# Reading a Minibinder Interface on an Acetyltransferase

This site on bacterial ribosomal-protein-alanine N-acetyltransferase mixes acidic and basic side chains with nonpolar patches and exposed backbone. A binder must cover that surface while repaying the cost of stripping water from its polar groups.

Target: MNAKVDVNNIFIESSRLILRAYGEEDLNDFFEYASEKGVGEMAGWNHHKNIEETKSVLKMFLNERKTLAIVYKENKKVIGSIGIEYIREEMLDEEYEKLLGREIGYVLAKKYWGQGIMTEALNELIRYLFLNEKYDFLTLCHSRNNYRSQRVAEKCKFTFIKEEKIKNSSGKNEIMKVYLLENIDKNKF

Starting 84-residue minibinder: MIMTQEEYFEEILEAIEKGQFNPSIHQFYYLNTFLSFVDFGVPPERVLKALELLYRNSPDNPEFRSAVEDIKREIERMERRRKR

Structure prediction before any mutation:
Amino acid sequence: MNAKVDVNNIFIESSRLILRAYGEEDLNDFFEYASEKGVGEMAGWNHHKNIEETKSVLKMFLNERKTLAIVYKENKKVIGSIGIEYIREEMLDEEYEKLLGREIGYVLAKKYWGQGIMTEALNELIRYLFLNEKYDFLTLCHSRNNYRSQRVAEKCKFTFIKEEKIKNSSGKNEIMKVYLLENIDKNKF
Amino acid sequence: MIMTQEEYFEEILEAIEKGQFNPSIHQFYYLNTFLSFVDFGVPPERVLKALELLYRNSPDNPEFRSAVEDIKREIERMERRRKR
């Protein structure tokens, strides 16, 4: 079911972006986007109210080793995150029990929306996880009303599979659209 | 400074025991940290014990308590899979 993950071993470069583990020096950039109203809320968490809250979350990221920073090459700023998250057992049918996957969650600072940045980041991450880490599949979910995330999922070739009531990071139940992407080419080797 | 998973877990457990675990009253994603502890090899029974203490010490928020129970159930499933 859940593949192993350690983002400290990941360094991915695209035309505009670097995907890497967070470091302690990322605190101010992290606070800047995480304190912006509407960024975290679209991913199910409240914007950070102060830098101490961000510092606590950064400590968690550093120790969990499952969250990548999205770095914009032009200005070298951290502009968002991608989480390689745990999939709860009841989310998928029993046929996935012996397969290895993870759930993708992400946020991006509003300034960078509408520029294909998240699609660029996710396509490179998908390639890395399928080719280098031999993942069998990925899931992605977003709130029913998050049309921006729906478009990203579609552009990255994820397939809608169901709606599900899921408790978000704030503890509230939301109706979420759940998507699946399978590594079909893995079985041709 | 980056701590080992065991060191970080012990810090969290100590805070729970002292009634001082409050990562943010409005952000439940610190609860997903307990899944990460099991993922990285902290014994599930230790994590379940920590969650039981957290549940008992947090009596005033039904959504928070429900989220704690969800995490406990998932860790119990992880434990059962490990024994197969």

All structures and binding effects here come from prediction, not measurement. Each design changes the template, meaning the best binder so far, and is compared with it.

## The N-terminus and central helix

Q: Binder Ile2 grazes target Glu24 and Arg65. Is p.Ile2Arg likely to strengthen binding?

A: No, the prediction is neutral. Arg2 sits near the like-charged target Arg65, perhaps offsetting a new salt bridge between binder Arg81 and target Glu97. The template stays.

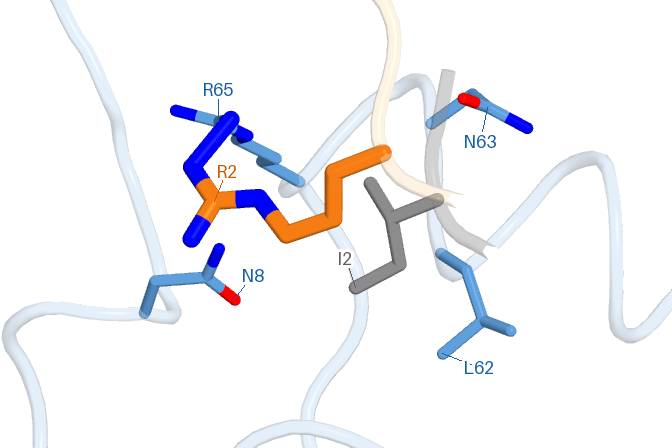
The p.Ile2Arg change near target Leu62, Asn63 and Arg65, with the old side chain gray, the new one orange and target residues blue. Throughout, dashed lines are the polar contacts of just the one model drawn; some don't hold up in repeat predictions, and the text doesn't count them.

Q: Tyr8, in binder helix 1, rests on target Lys59 and Asn63; Ser36, in helix 2, meets target Glu64. Do p.Tyr8Leu and p.Ser36Tyr together improve or spoil binding?

A: They are predicted to spoil it badly and are dropped. No reliable binding arrangement emerges. Tyrosine may overcrowd position 36, but neither change is tested alone.

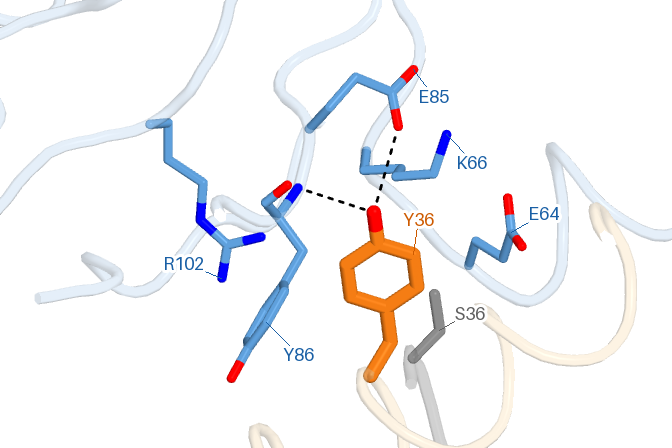
The p.Ser36Tyr change with target Glu64, Lys66 and Tyr86.

Q: Binder Gln5 hydrogen-bonds to target Asn63's backbone, while binder Glu63, in helix 4, skims target Gly171 and Lys172. Would p.Gln5Leu with p.Glu63Lys help or hurt?

A: Neither, in the prediction, so the template stays. Leu5 loses the bond and Lys63 finds no lasting partner, suggesting the old contacts are dispensable here.

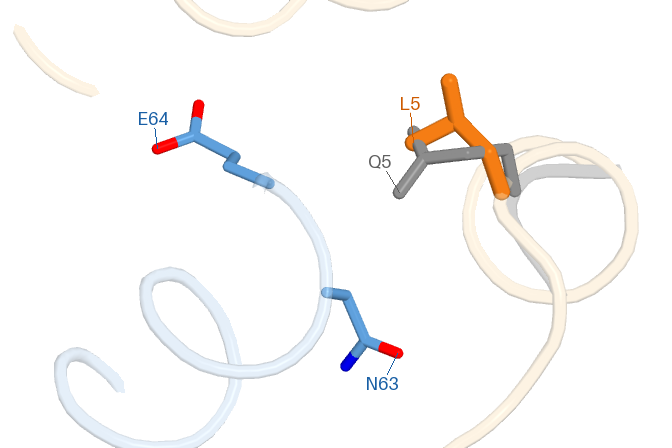
The p.Gln5Leu change beside target Asn63 and Glu64.

## The aromatic residues

Q: Phe28, in binder helix 2, covers target Ser170 and Gly171 and bonds backbone to backbone with Ser169. Sort p.Phe28Leu: stronger binder, weaker binder or no change?

A: No predicted change, and the template stays. Leucine keeps the backbone bond and lies along the same target loop, so a ring seems unnecessary.

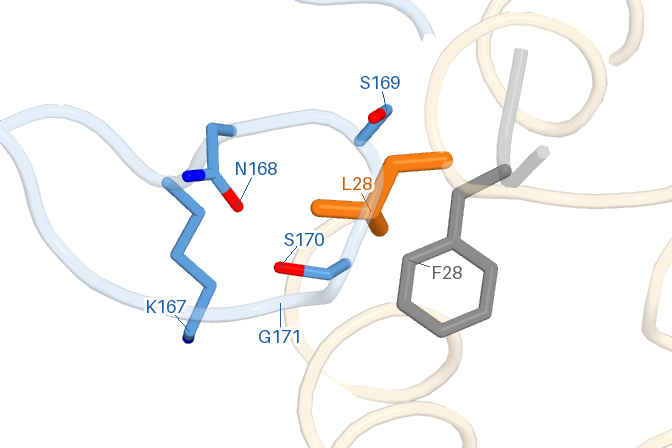
The p.Phe28Leu change with target residues Lys167 through Gly171.

Q: Binder Gln5 bonds to target Asn63; binder Tyr29 contacts target Trp45, Val57, Met60 and Ser169. Does p.Gln5Tyr with p.Tyr29Gln weaken the interaction?

A: No, the modelled interaction is essentially unaffected. Gln29 keeps only Met60 and the Ser169 backbone bond. Tyr5 may compensate by lying against target Asn63 and Glu64 and bonding to the latter's backbone. Neither is kept.

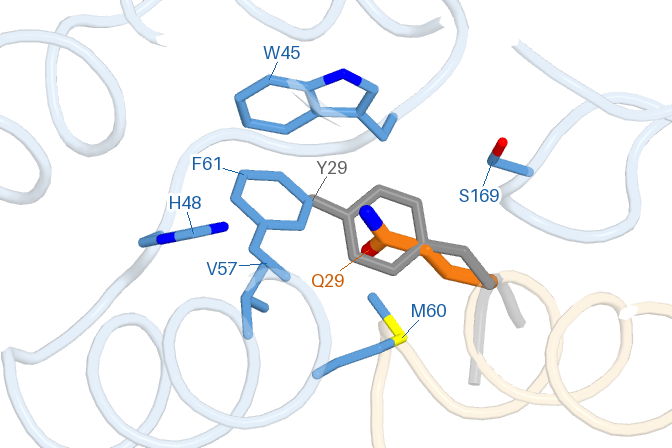
The p.Tyr29Gln change among target Trp45, Val57, Met60 and Ser169.

Q: In binder helix 2, Tyr30 touches target Val57 and Met60, and Phe40 touches target Arg65. How would p.Tyr30Phe with p.Phe40Leu affect complex formation?

A: They are predicted to leave it unaffected. Phe30 meets target Ser56 and Met60, while Leu40 only brushes target Glu64. Neither the hydroxyl at 30 nor the ring at 40 appears essential. The template stays.

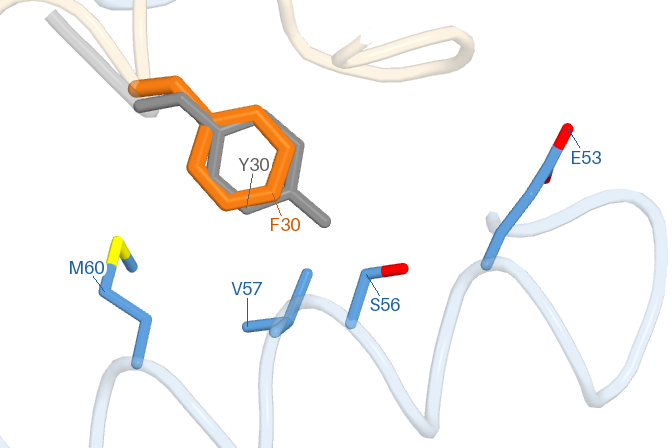
The p.Tyr30Phe change near target Ser56, Val57 and Met60.

Q: Binder Tyr8 leans on target Lys59 and Asn63. Is p.Tyr8Gly likely to strengthen binding?

A: No, it is probably neutral, and is not kept. Glycine scarcely reaches Asn63, so this template apparently manages without the ring. That points suspicion toward Tyr36 in the earlier pair.

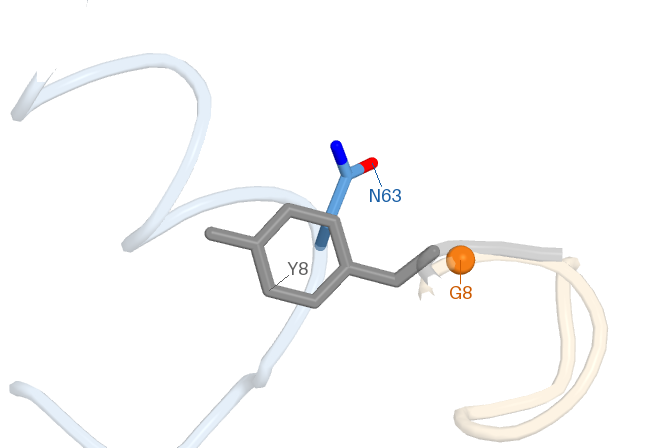
The p.Tyr8Gly change near target Asn63, with the old binder overlaid on the new pose.

Q: His26, in a binder loop, lightly touches target Asn46 and Ser170. Does p.His26Phe tend to improve or spoil binding?

A: It is predicted to improve it, and this design becomes the template. Phe26 only grazes target Ser56, which hardly explains the gain. The effect may be indirect: binder Ser36 gains a backbone hydrogen bond to target Tyr86.

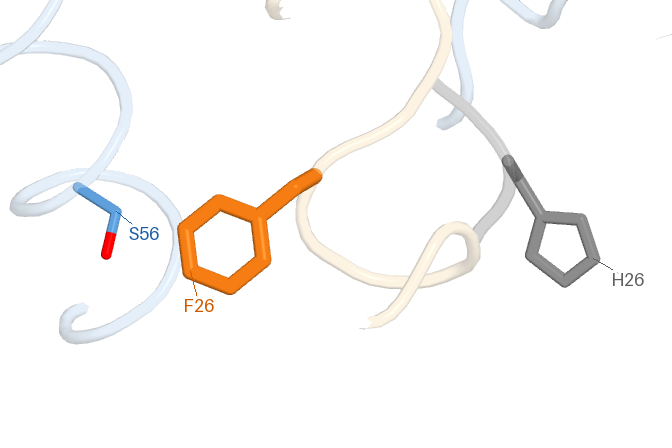
The p.His26Phe change near target Ser56, with the old binder overlaid on the new pose.

## Polar contacts and flanking loops

Q: Binder Phe40 rests on target Arg65, and Asp70, in binder helix 4, forms a salt bridge with target Lys167. Would p.Phe40Gln with p.Asp70Thr help or hurt?

A: Hurt, by prediction, so both are dropped. Gln40 bonds to target Glu64's backbone, but neutral Thr70 cannot keep the bridge, and binder Ser36 loses its Tyr86 bond. Because leucine was tolerated at 40, the lost charge pair is a plausible cause.

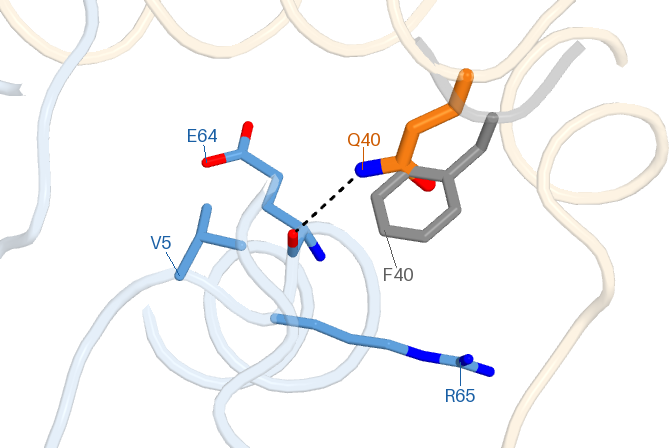
The p.Phe40Gln change near target Val5, Glu64 and Arg65.

Q: Thr33, in binder helix 2, hydrogen-bonds to target Glu64; binder Glu63 contacts target Lys172. Sort p.Thr33Val with p.Glu63Arg: stronger, weaker or no change?

A: A weaker predicted binder, so the template stays. Val33 touches target Met60 and Glu64 without hydrogen bonding, and Arg63 meets target Gly171. Binder Ser36 and Asp39 lose their bonds to target Tyr86. Lysine was tolerated at 63, so the missing threonine hydroxyl may matter more.

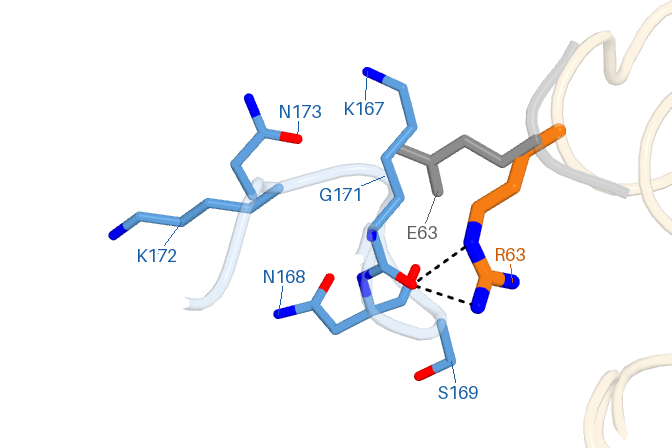
The p.Glu63Arg change near target Lys167, Gly171 and Lys172.

Q: Binder Tyr8 now contacts target Lys59, Met60 and Asn63, while binder loop residue Gln27 skims target Asn46, Ser169 and Ser170. Does p.Tyr8Ala with p.Gln27Tyr weaken the interaction?

A: Yes, the predicted weakening is large, and both are dropped. Ala8 retains only Asn63, Tyr27 makes no stable contact, and hydrogen bonds to target Glu64 and Tyr86 disappear. Glycine's tolerance at 8 makes Tyr27 suspect, although that test used the earlier template.

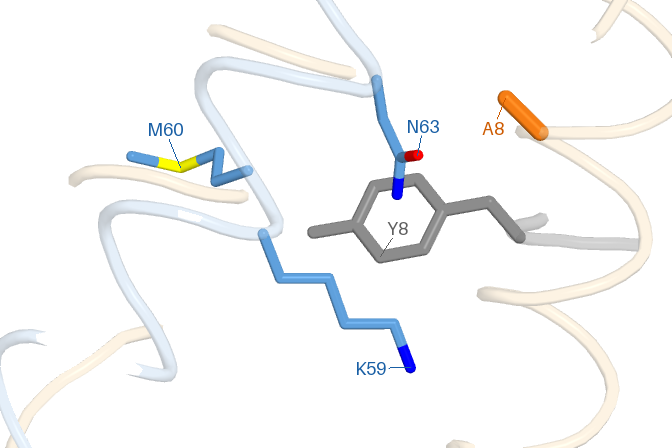
The p.Tyr8Ala change beside target Lys59, Met60 and Asn63.

Q: Binder Phe26 grazes target Ser56, and the binder's terminal Arg84 has no regular partner. How would p.Phe26Val with p.Arg84Lys affect complex formation?

A: No real effect is predicted, and the template stays. Val26 brushes target Met60 and Lys84 remains free. Position 26 may favor nonpolar character rather than a ring specifically.

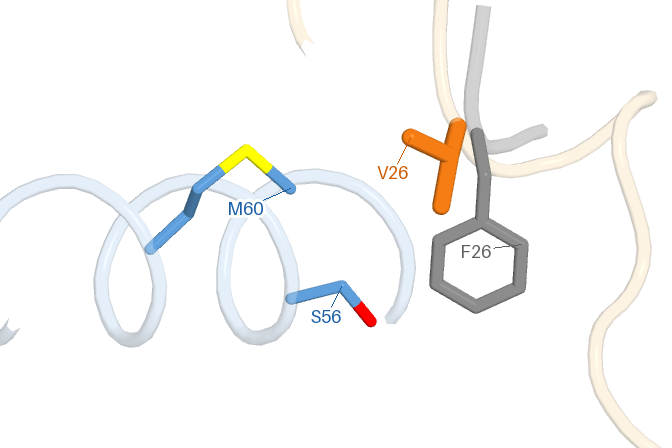
The p.Phe26Val change near target Ser56 and Met60.

## The Ser169 loop and the Met60 helix

Q: Binder Tyr29 bonds backbone to backbone with target Ser169, and binder Glu63 touches target Lys172. Is p.Tyr29Lys with p.Glu63Val likely to strengthen binding?

A: No, it probably weakens it, and both are dropped. Lys29 loses the bond and only skims target Trp45 and Glu85, while Val63 meets target Gly171. The binder shifts, breaking the Ser36 and Asp39 bonds to target Tyr86. Either change could be responsible.

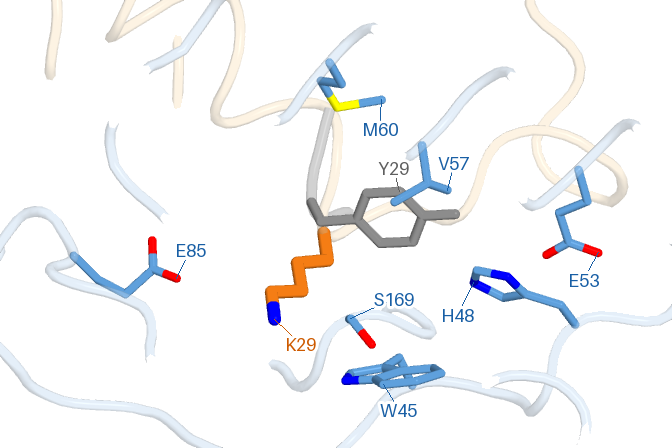
The p.Tyr29Lys change among target Trp45, Met60, Glu85 and Ser169.

Q: Binder Met1 touches target Glu24 and bonds to it through the backbone; binder Tyr30 rests on target Met60. Do p.Met1Leu and p.Tyr30Gln improve or spoil binding?

A: They are predicted to improve it, and both enter the template. Gln30 keeps Met60. Leu1 retains Glu24, nestles against target Lys55, Leu58, Lys59 and Leu62, and adds a backbone bond to target Asn63, as does binder Met3. A better-seated N-terminus may explain the gain, though neither change is isolated.

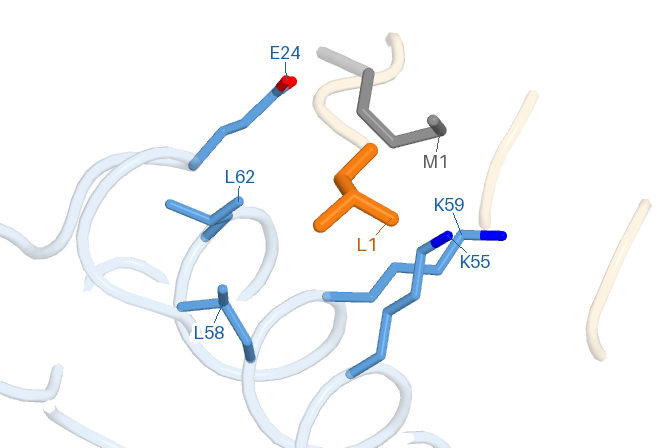
The p.Met1Leu change with target Glu24, Lys55, Leu58, Lys59 and Leu62.

Q: Binder Phe28 covers target Ser170 and Gly171, and binder Tyr29 contacts target Met60 and Ser169. Would p.Phe28Tyr with p.Tyr29Arg help or hurt?

A: Help, by prediction, and both are kept. Each holds its contacts and bonds to Ser169's backbone, and Arg29 adds salt bridges to target Glu64 and Glu85. Arginine's broad guanidinium may span these acids where lysine did not, but the accompanying changes and templates differ.

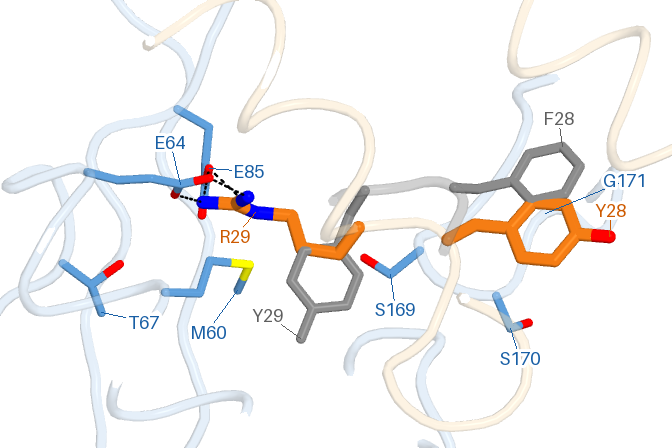
The p.Tyr29Arg and p.Phe28Tyr changes with target Met60, Glu64, Glu85 and Ser169 through Gly171.

## The whole interface

The best design combines p.Met1Leu, p.His26Phe, p.Phe28Tyr, p.Tyr29Arg and p.Tyr30Gln. Its predicted binding far exceeds the start's, with a confidently modelled interface.

Final sequence: LIMTQEEYFEEILEAIEKGQFNPSIFQYRQLNTFLSFVDFGVPPERVLKALELLYRNSPDNPEFRSAVEDIKREIERMERRRKR

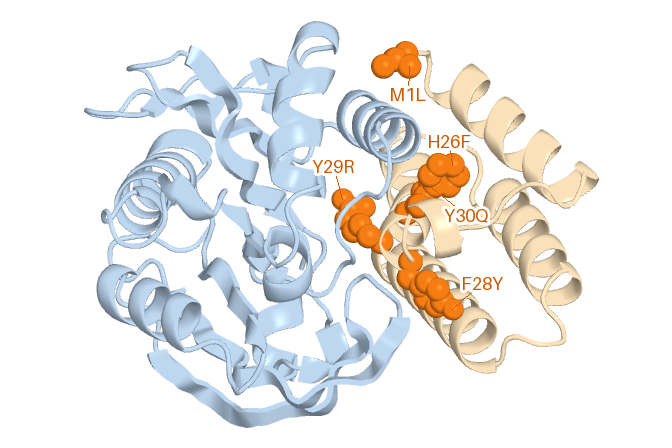
The final complex, with the target pale blue, the binder pale orange and side chains that differ from the start as orange spheres.

The predictions favor a binder with leucine at 1 against the target's Leu58 and Leu62, a nonpolar residue at 26, and backbone bonds from 28 and 29 to target Ser169. They favor arginine at 29 for target Glu64 and Glu85, with tyrosine at 28 and glutamine at 30 as parts of successful pairs. Worth preserving are binder Thr33's hydroxyl for target Glu64, binder Ser36 and Asp39 for target Tyr86, and an acid at 70 for target Lys167.

They discourage tyrosine at 27 or 36, lysine at 29, and changes that disturb the Tyr86 hydrogen bonds, although these warnings all rest on paired changes.